# Mutations in a nanobody against a Pseudoramibacter flavodoxin-like protein

The target was the flavodoxin-like domain-containing protein of Pseudoramibacter alactolyticus.

Target sequence: MSVIALYISSVTGNTRQVADAIRKDLFPAYEVIVCDSRSPAAYPKADLCLLCFWCRRATLDPNSQKVLHLYRRQPFLAIGTMGGHPNSAYGERVRENVRQAVDANNRCQGIFLCRGKIPEARTEYRRALPKDHRLYLDDAGYARHLSSRSHPDAADLTHAVAFVRNALRRLDL

Starting nanobody, numbered sequentially along the chain: DVQLQASGGGSVQAGGSLRLSCVASQNISRMNLIGWYRQVPGSQRERVALIQGDMIYYAGSVEGRFTISRDNAKNSIYLQMNNLKPEDSAVYYCRAYLRDFYWGQGTQVTVSS

In silico complex, binder last:
């Protein structure tokens, strides 16, 4: 029976929602070991690692990056949440950066991105900045933040589960 | 290291009950996966019942007859086996994950017709 290590790095709950949908779908066909990326005391031997991350500065969050240093030549799936649109130029940059980060010491088997809710406090903070500040949130950015509020939605979760199932089939796991 | 000590096996007539216990040497409240497997001679070990987070699994052949439970205060995992059938005869093993996978020593269950 295949062993899957499910690493979760989540601050506002977006990544945890996606990871939980995947975990529930994998049970009981797989032995799933849930790992908190913030507290890596010991690391399971696994046939596949699922790295559930949130996007920071167009790449993996720092705790998810640390997980990659604990393994070598390990098959990984990267499953990320982001505030912006996954099928945008920014989303493609995230995919390339994440692939490079995983492939540095491990084996990237695929990358999935979906939207997550941008916290209201972050919207308020950026909207209040001076208009010449690099983080100022203009009207287009504000609309993007508002449209994030319903994410991850049921379709996002369904797509994340399908992505993992398809990868497991391809890997013969 | 985690040590798992299984007990409670024995011989019983069909329709009878047994309760298996597995005592862990470390705190089971932190274990990602705990459960029971069984093995008939010449076969691979098969899953009987598992706890994984908030989810519980039972093999179809035992569902409704077997109940897995845990007592975190006693670092113990239980398998209550009711309405036992000759097909339930096997060596039963507990398994747990805490930083690595561990197996308990087997306990024999024999159900006679």

All structures and binding changes described here were computed, not measured.

## Y97->L

Y97->L, in CDR3, seemed to leave predicted affinity intact. The nanobody could not be placed reliably on the target with either tyrosine or leucine here, so there were no contacts to compare. The starting design remained the running best.

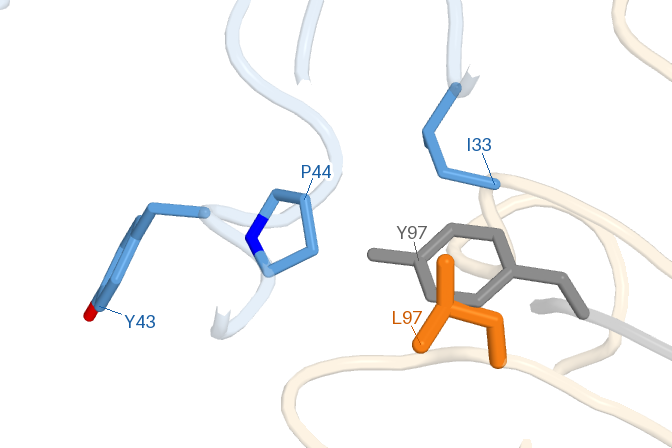
Y97->L near target I33, Y43 and P44, with the old side chain in gray, the new one in orange and target residues in blue. Throughout, dashed lines are the polar contacts of just the one model drawn; the text goes by what most predictions agree on, which may be fewer bonds.

## R99->Y

Predicted affinity after R99->Y stood above that of the running best. The nanobody now took up a defined position, with Y99 of CDR3 lying against A42 in a target loop. An aromatic ring is a reasonable partner for an alanine methyl, although so small a contact hardly explains why the whole complex settled. The mutation was carried forward.

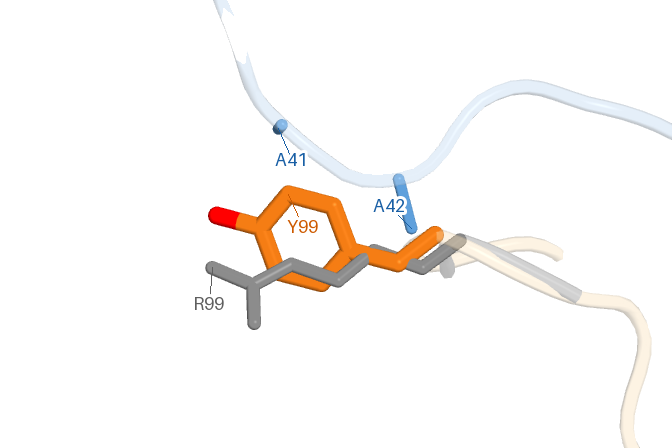
R99->Y beside target A41 and A42.

## Q52->N

Modelled binding under Q52->N was impaired. Q52, in CDR2, had rested against target F27 and V32 and hydrogen-bonded to the backbone of V32, a strand residue. Asparagine keeps the amide on a shorter arm, but this mutant had no dependable placement, so its contacts could not tell us what went wrong in this background. The running best kept Q52.

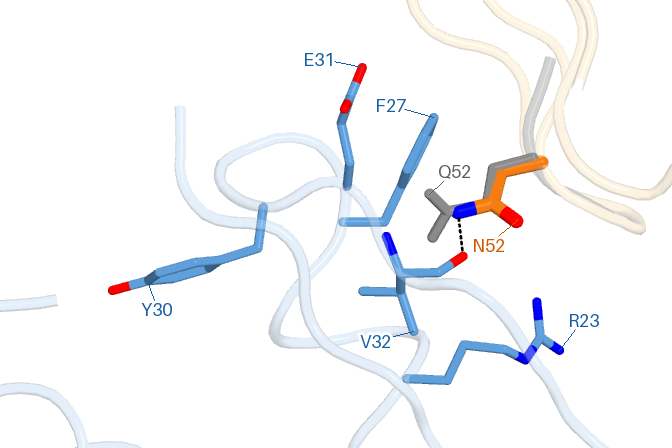
Q52->N with target R23, F27, Y30, E31 and V32.

## N32->Q

The N32->Q mutant was predicted to be a stronger binder than the running best. N32, in CDR1, had only grazed target V32, I33 and V34. Glutamine lay against target V34 and hydrogen-bonded to its backbone, so the extra methylene probably brought the amide within reach of the strand. Q32 joined Y99 in the running best.

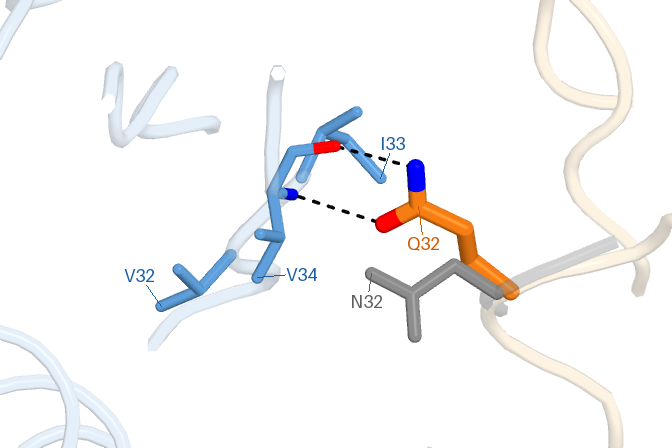
N32->Q alongside target V32, I33 and V34.

## Q52->V

Q52->V was expected to weaken the complex severely. Glutamine had been touching target F27 and hydrogen-bonding to the backbone of target V32, whereas the valine mutant found no convincing binding position. A branched hydrocarbon side chain cannot make that hydrogen bond, which may have contributed to the loss. The mutation was dropped.

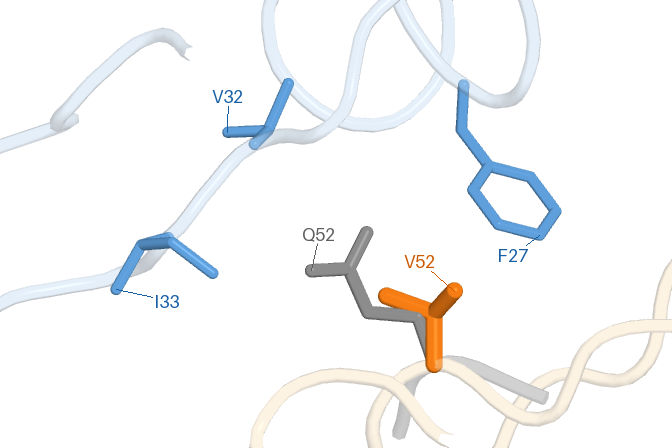
Q52->V laid onto the earlier design's pose, with target F27, V32 and I33.

## Y57->V

Y57->V appeared to make little difference to computed affinity. At this CDR2 position, valine sat against the same target loop residues as tyrosine, F27 and P28, suggesting that a smaller nonpolar surface was enough. Elsewhere, nanobody L33 gained contact with target I33, while nanobody R47 lost its packing against target P28 and nanobody F101 came away from target E31. The running best retained Y57.

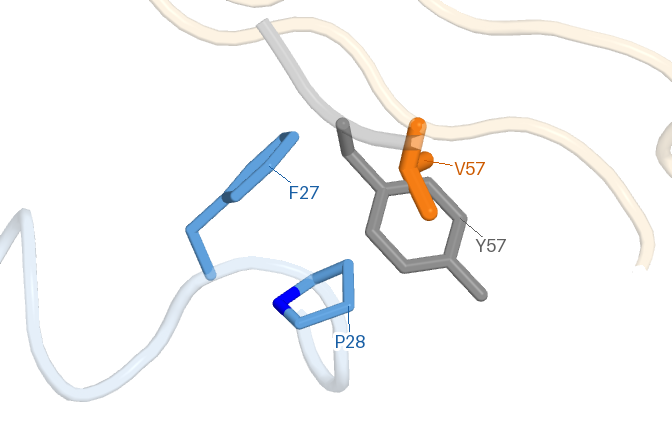
Y57->V next to target F27 and P28.

## Q52->N in the Q32 background

This time, predicted affinity after Q52->N stood far above that of the running best. Asparagine did what glutamine had done, meeting target F27 and hydrogen-bonding to the backbone of target V32. The only other difference was that nanobody F101 left target E31, so the contacts do not explain the size of the gain.

The same mutation had been unfavorable earlier, and the two backgrounds differed only by N32->Q. Perhaps, once nanobody Q32 held the strand at target V34, the shorter and less flexible amide could fit well two residues along it. N52 was carried forward with Q32 and Y99.

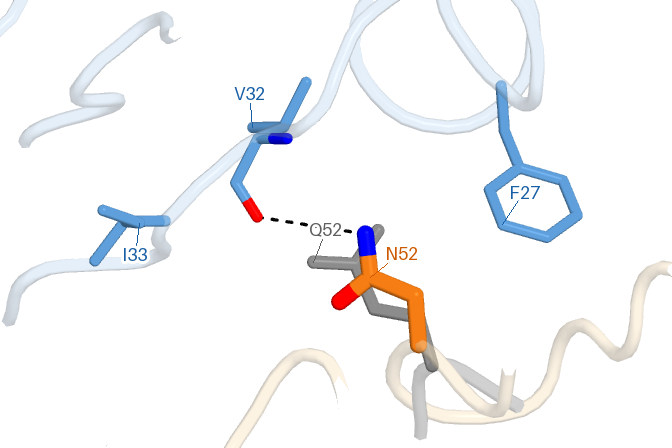
Q52->N in the Q32 background, with target F27, V32 and I33.

## I56->P

Modelled binding was badly impaired by I56->P. Both isoleucine and proline merely brushed target F27, so direct contact offered no explanation. Proline restricts the backbone and removes its NH, and it may have strained CDR2 between M55 and Y57, both of which lay on the target. I56 stayed.

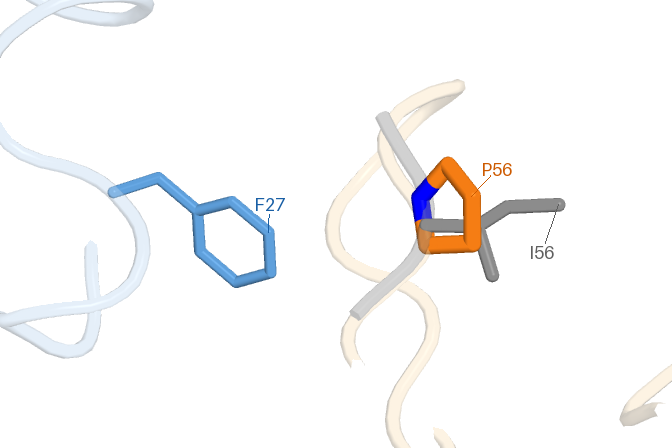
I56->P near target F27.

## G53->Y

The G53->Y mutant was predicted to bind about as well as the running best. This CDR2 glycine had made no persistent contact, whereas tyrosine reached target R23, in a helix, and target V34. Nanobody L50 also gained contact with target E31, and nanobody Y97 a hydrogen bond to the backbone of target K45. Against that, nanobody M55 and F101 lost their packing with target R23 and I33, respectively. The gains and losses plausibly cancelled, and G53 was kept.

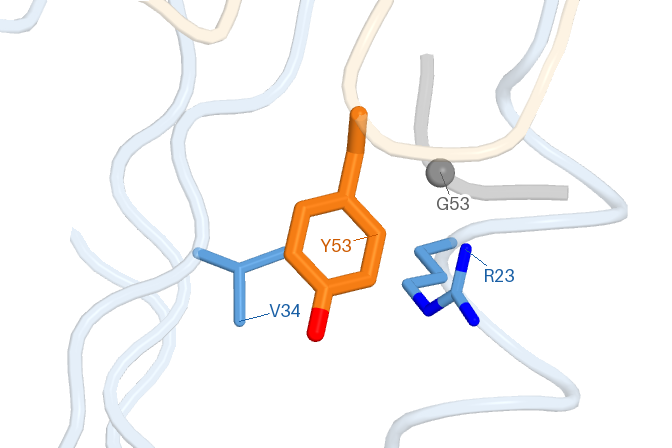
G53->Y with target R23 and V34.

## Y97->V

Y97->V was expected to make the complex much weaker. The tyrosine had spanned target I33 in the strand and P44 in a loop. Valine reached only I33, and nanobody F101 lost its own contact with that residue. A large side chain here probably both bridged the two target segments and supported the rest of CDR3. Leucine had been neutral earlier, but in a design with no settled interface to lose. Y97 was retained.

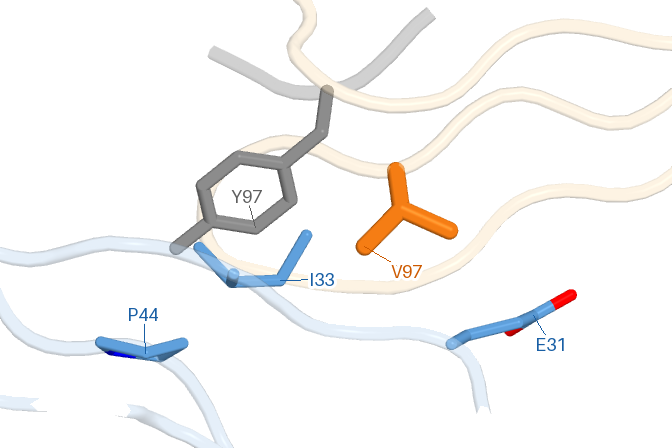
Y97->V with target E31, I33 and P44.

## Y99->G

Y99->G seemed to leave modelled affinity where it was. Glycine gave up the contact with target A42 and made no lasting one in its place. Although tyrosine had helped the starting design, its packing was apparently dispensable with Q32 and N52 present. The running best still carried Y99.

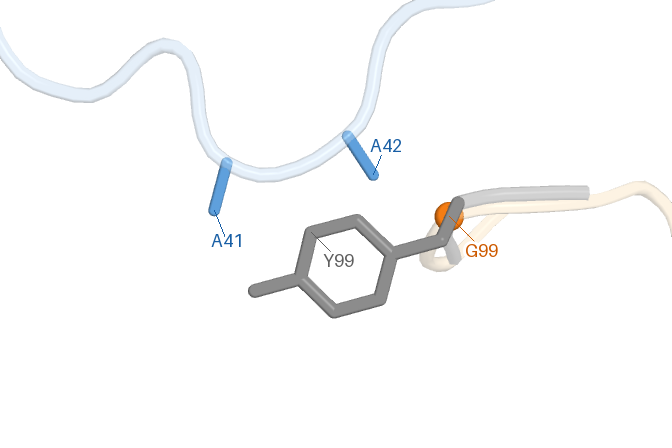
Y99->G beside target A41 and A42.

## M55->D

Computed affinity after M55->D fell below that of the running best. This CDR2 methionine had lain across target R23, K24 and F27. Aspartate kept the F27 contact and formed a salt bridge with R23, but it no longer reached K24, and nanobody D54 lost its own bridge to R23. The likely net effect was to move an existing salt bridge while sacrificing nonpolar packing against the helix. The mutation was not adopted.

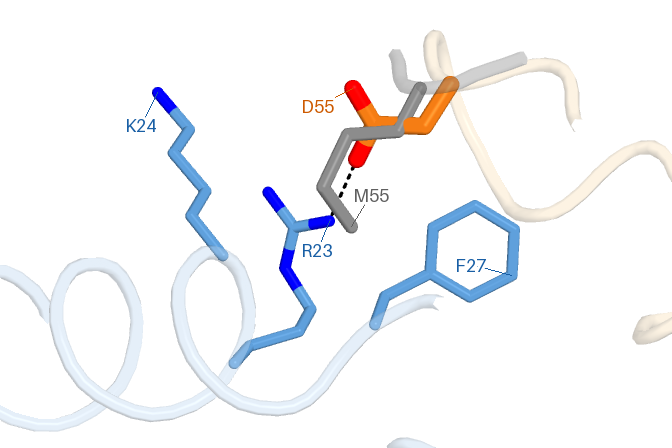
M55->D with target R23, K24 and F27.

## F101->S

Predicted binding suffered under F101->S. The CDR3 phenylalanine had leaned on target I33, while serine made no stable contact. Nanobody L50 picked up target E31, and nanobody Y97 gained packing with target V3 and a hydrogen bond to the backbone of target K45. These additions apparently did not make up for losing the ring's hydrophobic cover, and F101 stayed.

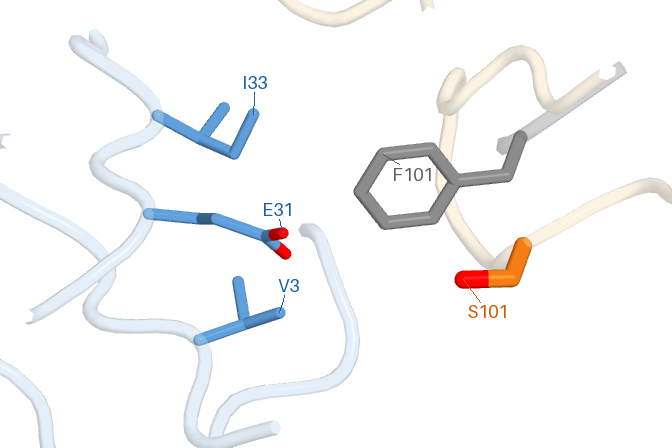
F101->S with target V3, E31 and I33.

## Y99->R

The Y99->R mutant, which restored the starting residue, was modelled as about as good a binder as the running best. Arginine lay against target A42 just as tyrosine had. Together with the glycine result, this suggested that position 99 had become permissive once the rest of the interface was established. The running best was unchanged.

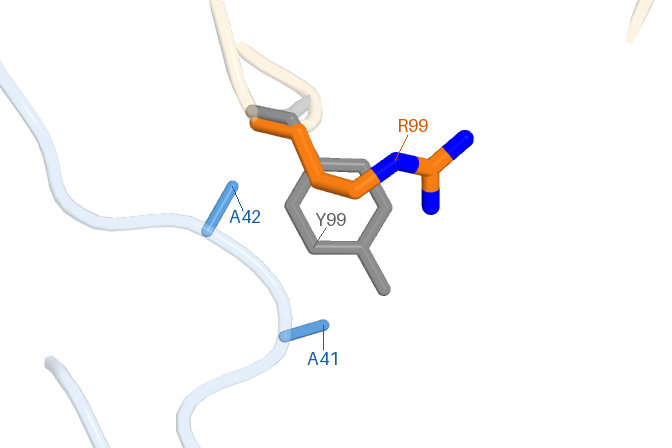
Y99->R beside target A41 and A42.

## I34->M

I34->M, in the nanobody's CDR1, was expected to weaken the complex greatly. Neither side chain made sustained contact with the target, although nanobody F101 lost its hold on target I33. This position usually points into a nanobody's core, so methionine may have disturbed the support for the binding loops, but the contacts cannot establish that. The nanobody kept I34.

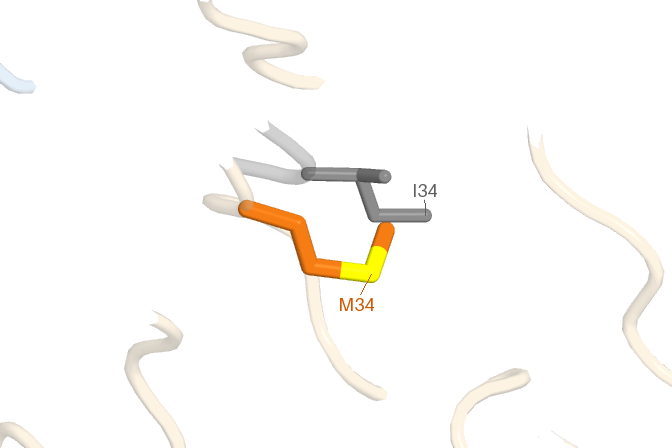
I34->M in the nanobody, with no target residue close enough to be drawn.

## L50->M

L50->M appeared to preserve predicted affinity. The CDR2 leucine had sat against target F27, while methionine only skimmed target F27 and E31. The looser contact may have cost little because nanobody N52, M55 and Y57 also covered that ring. L50 was retained.

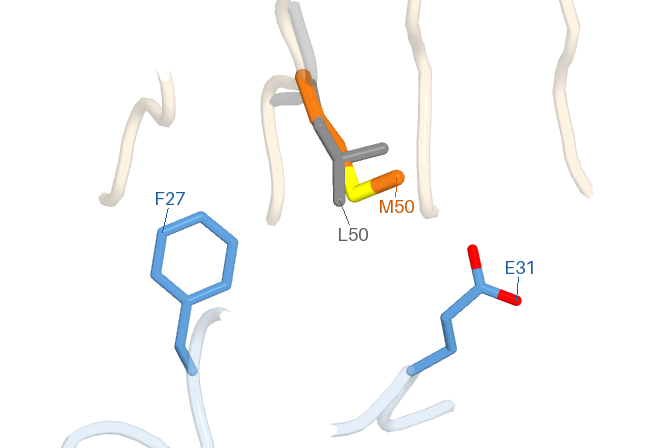
L50->M near target F27 and E31.

## N32->Q, Q52->N and R99->Y together

The best design overall carried these three mutations. It had a confidently modelled interface and was predicted to bind far better than the starting nanobody.

Final sequence: DVQLQASGGGSVQAGGSLRLSCVASQNISRMQLIGWYRQVPGSQRERVALINGDMIYYAGSVEGRFTISRDNAKNSIYLQMNNLKPEDSAVYYCRAYLYDFYWGQGTQVTVSS

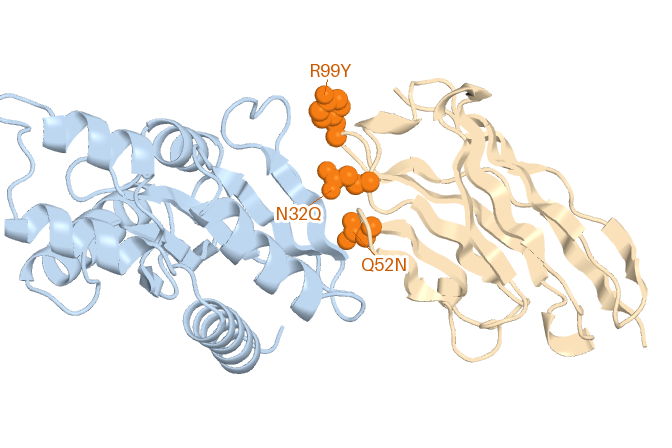
The whole final complex, with the target in pale blue, the nanobody in pale orange and the side chains that differ from the start as orange spheres.

## What this target wants from a binder

The predictions favored amide side chains that hydrogen-bond to the backbone of the target strand: nanobody Q32 to target V34, and nanobody N52 to target V32. Length and context both mattered, since asparagine at 52 helped only with glutamine at 32.

Around these bonds, they favored substantial hydrophobic side chains, with nanobody Y97 spanning target I33 and P44, F101 on target I33, and M55 across target R23, K24 and F27. In the final model, target E31 also formed salt bridges with nanobody R47 and R95 and a hydrogen bond with nanobody Y37, while target R23 paired with nanobody D54. Those nanobody residues were never mutated, so their importance went untested. Nanobody positions 50, 53, 57 and, in the established interface, 99 tolerated the substitutions tried.

The predictions argued against replacing the nanobody's amide at 52 with valine, shrinking its aromatics at 97 or 101, or trading M55 for a charge that its neighbor already supplied. They also strongly disfavored proline at 56 and methionine at 34, so both nanobody isoleucines were worth keeping even though they made little or no contact with the target.